The starting design is a 74-residue helical minibinder against a DUF3969 family protein from Bacillota. All structures and binding effects here are model predictions, so experiments might show something different.

Target: MKLIIEIDNDTYLQSYLSILSIGVLECLEKKLISYDDAMNILYFPGIIDKFEEIFPDLGNALHLGTELEDVAELIPEKLAQSICEIRKLNSKSIKFDASKKQHVFYKLI

Starting design: MSEEEEKEFERELKNAKSPEEAAKVMLKYAPLLTPSEYLKYIKKYGKEALKDPEAKKKFIKLLVEAGKKAEKAQ

The binder sits mainly on its third helix. Its Y38, L39 and I42, with I60 from helix 4, cover a hydrophobic patch around target L74 and I75. At the polar rim, binder P35 rests against target K78 and Q81, binder S36 hydrogen-bonds to target E67, and binder K43 forms a salt bridge with target D70. Each round edits the best design so far, called the reference. Residues belong to the binder unless marked as the target's.

What does P35E/S36R/G67K do? It replaces the rim contacts P35 and S36, plus a helix 4 glycine that grazes target E77. The round is predicted to diminish binding sharply. No reliable pose emerges, so the cause is unclear, though three longer, charged side chains may crowd the interface.

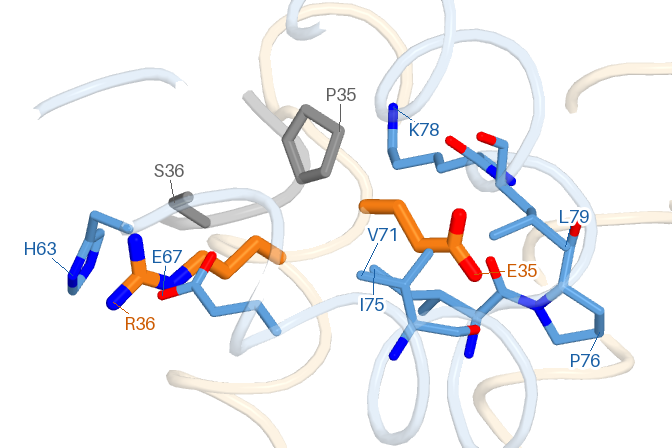
P35E/S36R laid onto the earlier pose near target E67 and K78, with old side chains gray, new ones orange and target residues blue. Only one of the repeated predictions is pictured each time, with dashes for its possible hydrogen bonds; a bond that most other predictions lack is treated as absent in the text.

How does S36D/L39I/E71R fare? S36 bonds to target E67, L39 lies against target E67, D70, V71, L74 and I75, and E71 on helix 4 brushes target E77. Predicted binding diminishes, and the binder's placement becomes uncertain. An aspartate beside target E67 could be repelled, but the edits cannot be separated.

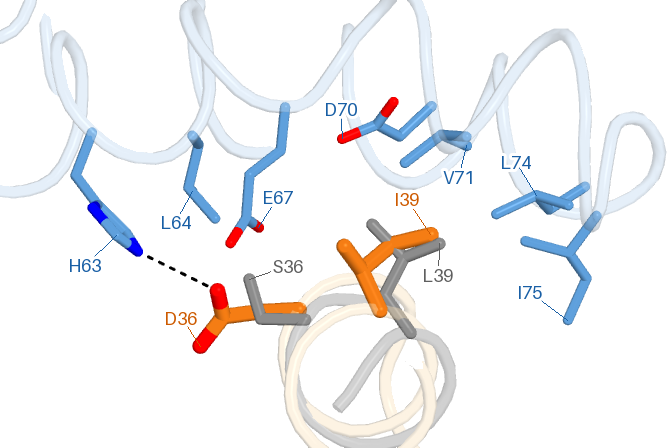
L39I and S36D near target E67, D70, V71 and L74.

What about P35W/S36K/V64L? Besides the two rim residues, this changes V64 on helix 4, which lightly touches target E73 and L74. The edits are predicted to diminish binding greatly, leaving no dependable pose. Each adds bulk, perhaps more than the site accommodates.

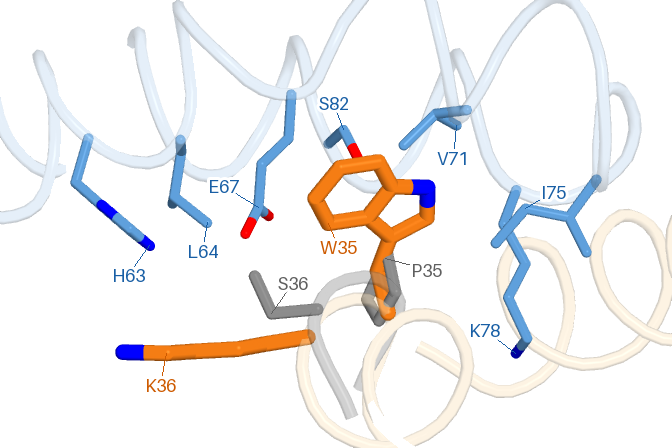
P35W/S36K laid onto the earlier pose near target E67, I75 and K78.

Does Y38F matter? Y38 leans on target I75 and K78. Predicted binding stays about the same. Phenylalanine keeps both contacts, suggesting that the tyrosine hydroxyl contributes little. The starting design remains the reference.

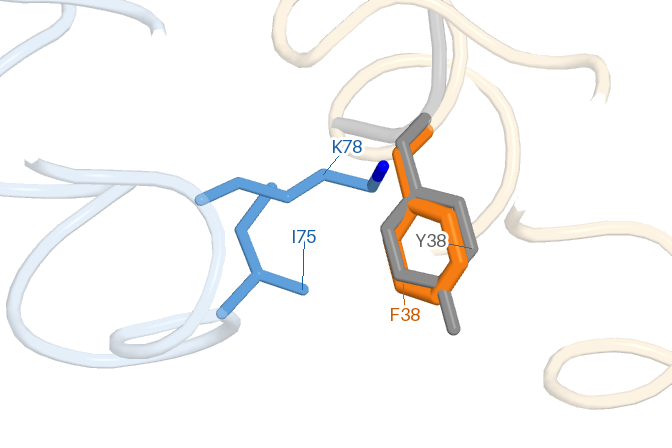
Y38F beside target I75 and K78.

What happens with L33M? L33, in the loop before helix 3, only just reaches target K78. The edit is predicted to boost binding and is carried forward. The backbone of M33 now hydrogen-bonds to target K78, although L39 loses contact with target V71 and I75. The flexible methionine may help indirectly by letting the loop settle differently.

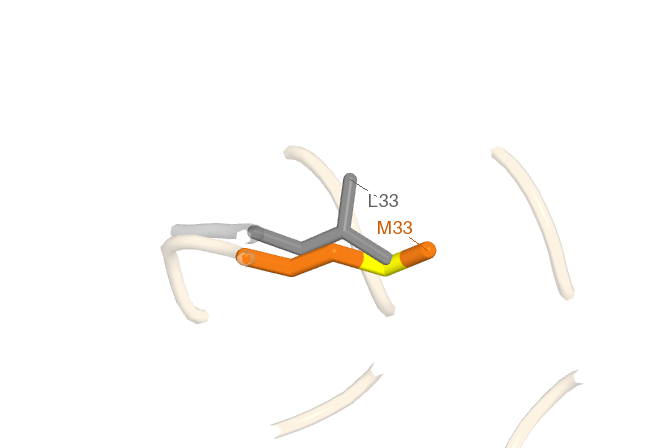
L33M, with no target residue close enough to draw.

How does E4K/Y38E/K43R compare? E4 on helix 1 has no steady target contact, Y38 rests on target I75 and K78, and K43 pairs with target D70. Together the edits boost predicted binding, making a new reference. E38 still touches target I75 and gains a salt bridge to target K78, despite the like charge of target E77 nearby. R43 keeps its bridge, K4 stays uninvolved, and L39 and I42 gain contact with target I75. The new charge pair is a plausible cause, though it is not tested alone.

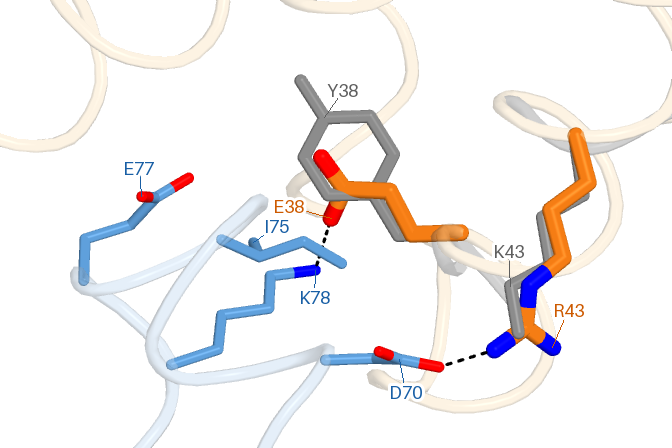
Y38E and K43R with target D70, I75, E77 and K78.

What comes of A30S/E38I/A70Q? The backbone of A30 on helix 2 bonds to target K78, E38 pairs with the same lysine, and A70 on helix 4 skims target E77. This combination is predicted to diminish binding. I38 lies against target I75 and K78 without a salt bridge, both 30 and 33 lose their backbone bonds, and Q70 has no lasting contact. Stripping the lysine of its polar partners probably explains the loss.

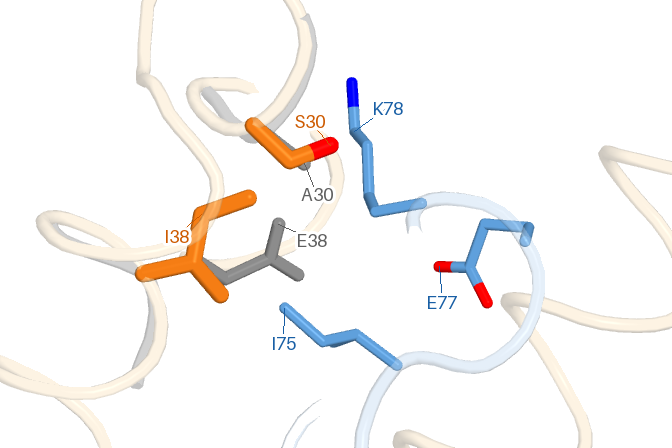
E38I and A30S near target I75, E77 and K78.

And M33Y/S36R/K68Y? M33 and S36 hydrogen-bond to target K78 and E67 respectively, while K68 on helix 4 grazes target P76. Predicted binding diminishes steeply, with no trustworthy pose. Arginine might seem suited to target E67, but its length may be a poor substitute for serine, and either tyrosine could also contribute.

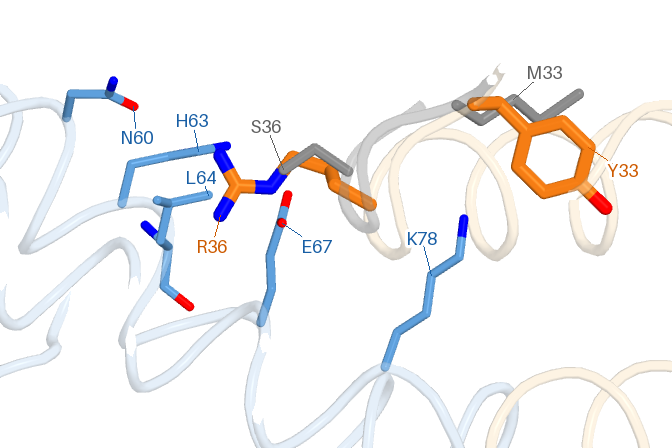
S36R and M33Y laid onto the earlier pose near target H63, E67 and K78.

What is the effect of A30G/S36N/E38D? A30 and E38 hold target K78, and S36 holds target E67. The round is predicted to diminish binding severely. G30 and D38 preserve their bonds, but N36 only brushes target H63, L64 and E67, and I42 leaves target I75. The missing serine hydrogen bond is the likeliest cause.

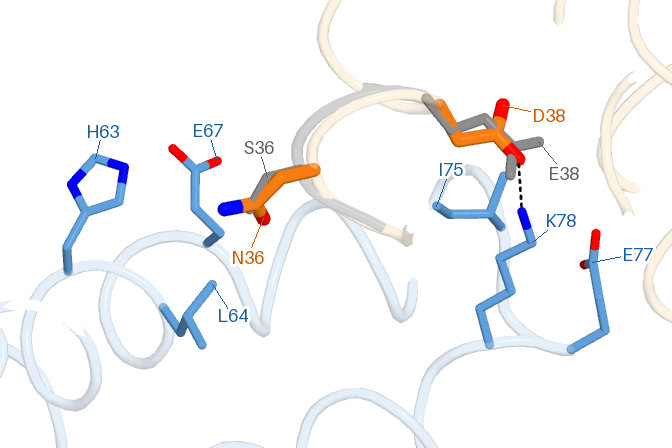
E38D and S36N with target H63, E67, I75 and K78.

Where does M33Q/E38K/V64T lead? M33 and E38 both engage target K78, and V64 rests on target L74. Binding is predicted to diminish greatly, and no clear pose is found. A lysine at 38 may repel target K78, while threonine makes a hydrophobic contact more polar.

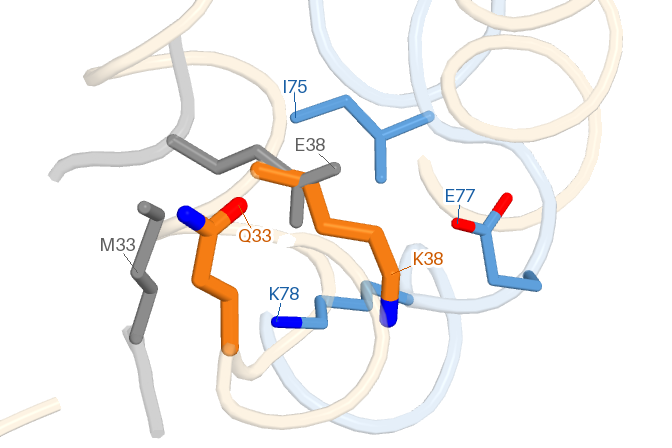
E38K and M33Q laid onto the earlier pose near target I75, E77 and K78.

Does M33L/R43K/G46A make a difference? M33 bonds to target K78, R43 pairs with target D70, and G46 on helix 3 has no steady partner. Predicted binding is essentially unchanged, so the reference stands. L33 keeps the backbone bond and K43 the salt bridge, so at this stage neither contact seems to require methionine or arginine.

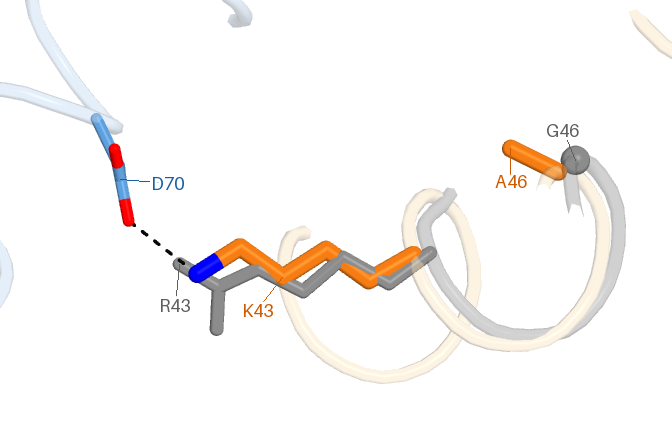
R43K and G46A with target D70.

What about L32V? L32, on helix 2, makes no lasting contact with the target. The edit leaves predicted binding level and is not kept. Valine makes no contact either, which probably explains the tolerance.

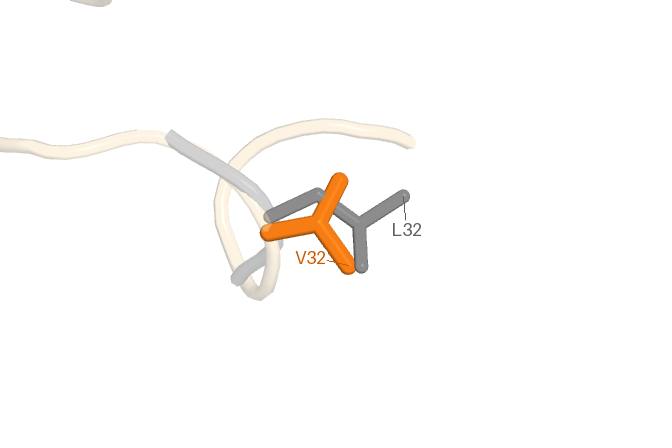
L32V, with no target residue near enough to show.

What does R43E do? It reverses the charge of the residue bridging to target D70. Predicted binding hardly moves, and the reference keeps R43. E43 has no steady contact, suggesting that this bridge is dispensable, perhaps because water competes well for both charges.

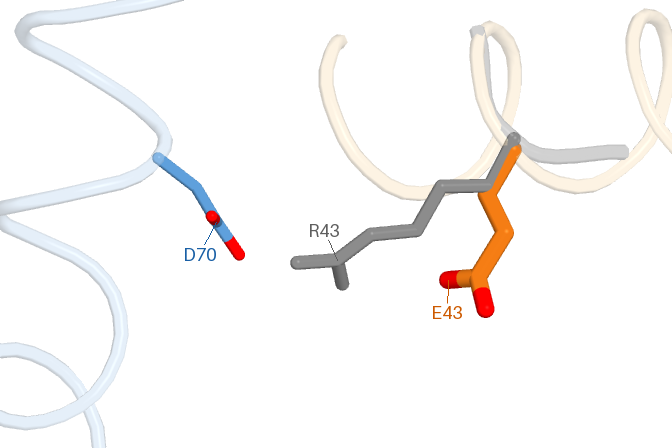
R43E with target D70.

How does P35W/L39K/G67R turn out? P35 meets target K78 and Q81, L39 covers the hydrophobic patch, and G67 skims target P76 and E77. These edits are predicted to diminish binding heavily, and the binder cannot be placed reliably. Burying a lysine's charge at 39 is probably costly, and the other edits add bulk.

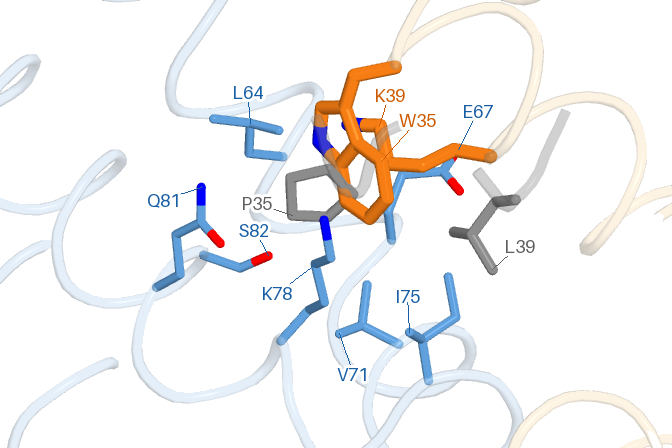
L39K and P35W near target V71, I75, K78 and Q81.

What follows from K24L/L27Q/K28R? All three positions lie on helix 2 without steady target contacts. The round is predicted to boost binding and becomes the reference. The new side chains also stay off the target. On helix 4, however, K56 gains a salt bridge to target E73 and I60 meets target L74, while V64 and E71 lose their contacts. The helices may shift slightly, but the contacts do not reveal how the edits act.

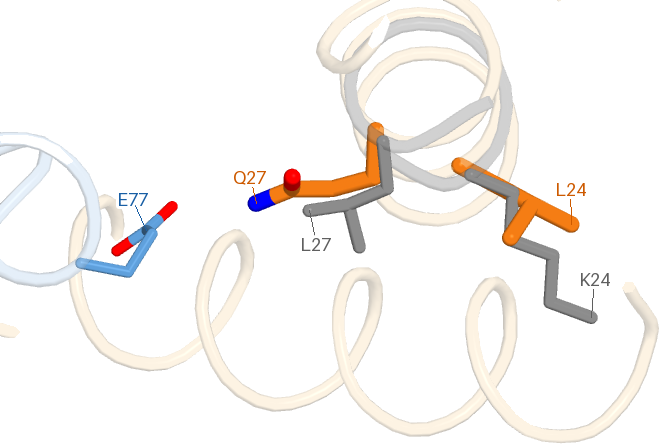
L27Q and K24L with target E77.

How does A30M fare? A30 offers a backbone hydrogen bond to target K78. Predicted binding diminishes sharply. The bond survives, E38 gains packing against target K78, and I42 loses target I75. These small changes hardly explain so large a drop, though the longer side chain may disturb local packing.

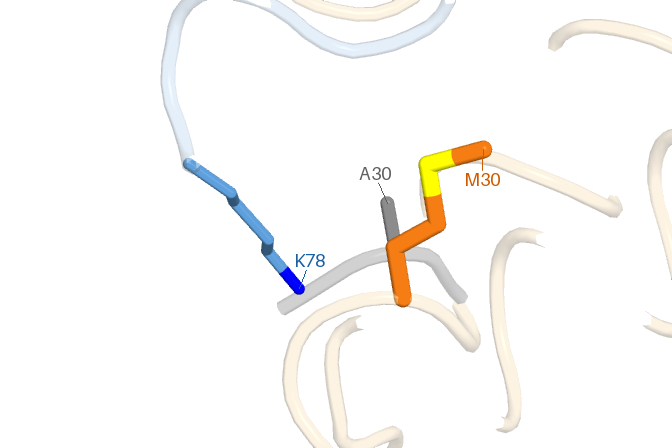
A30M beside target K78.

Does M26L change anything? M26 sits on helix 2 with no persistent target contact. Binding is predicted to hold steady, and the edit is not adopted. Leucine likewise stays off the target and presumably fills a similar hydrophobic role.

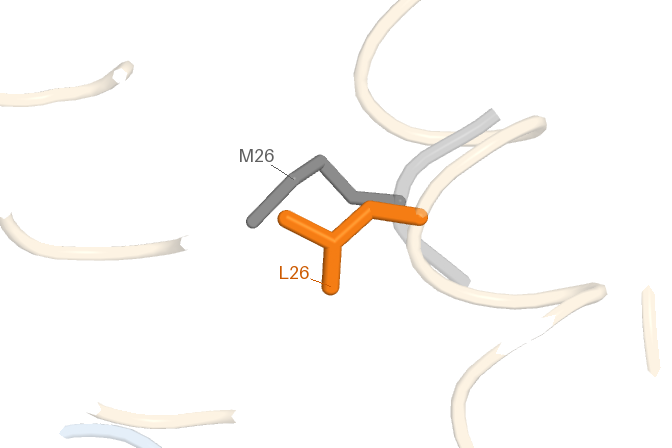
M26L, with no target residue within drawing range.

What happens with A30L? It replaces the same alanine whose backbone bonds to target K78. The edit is predicted to diminish binding greatly, this time without a credible pose. Taken with A30M, it suggests that position 30 has little room for a large side chain.

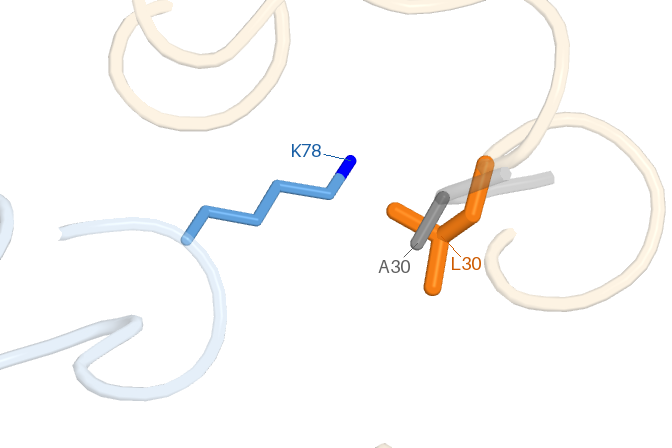
A30L beside target K78.

Which design is best overall? It carries E4K/K24L/L27Q/K28R/L33M/Y38E/K43R, which together are predicted to boost binding greatly over the start, with a confidently modelled interface.

Final design: MSEKEEKEFERELKNAKSPEEAALVMQRYAPLMTPSEELKYIRKYGKEALKDPEAKKKFIKLLVEAGKKAEKAQ

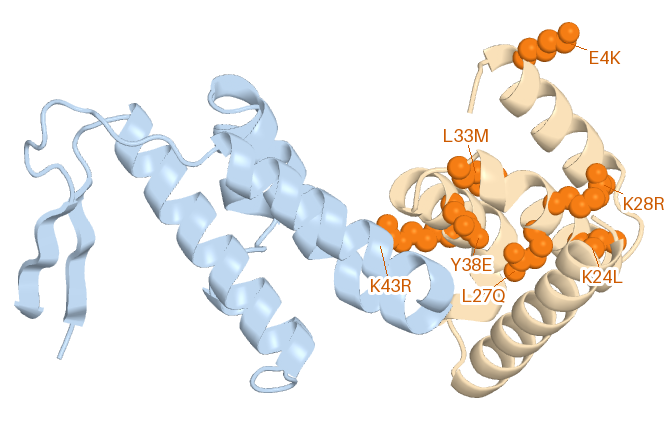
The final complex, with the target pale blue, the binder pale orange and side chains that differ from the start as orange spheres.

What does this target want from a binder? The predictions favor hydrophobic side chains at 39, 42 and 60 over target L74 and I75, surrounded by closely fitted polar contacts. Target K78 takes a salt bridge from glutamate at 38 and backbone hydrogen bonds from 33 and a small alanine at 30. Proline at 35 rests on target K78 and Q81, serine at 36 bonds to target E67, and lysine at 56 pairs with target E73. The charge at 43 appears to matter little, and conservative swaps at 26 and 32 are tolerated.

The clearest thing to avoid is bulk at 30. The predictions also disfavor replacing P35, S36 or L39, or giving up the negative charge at 38, although that evidence comes only from rounds with several edits.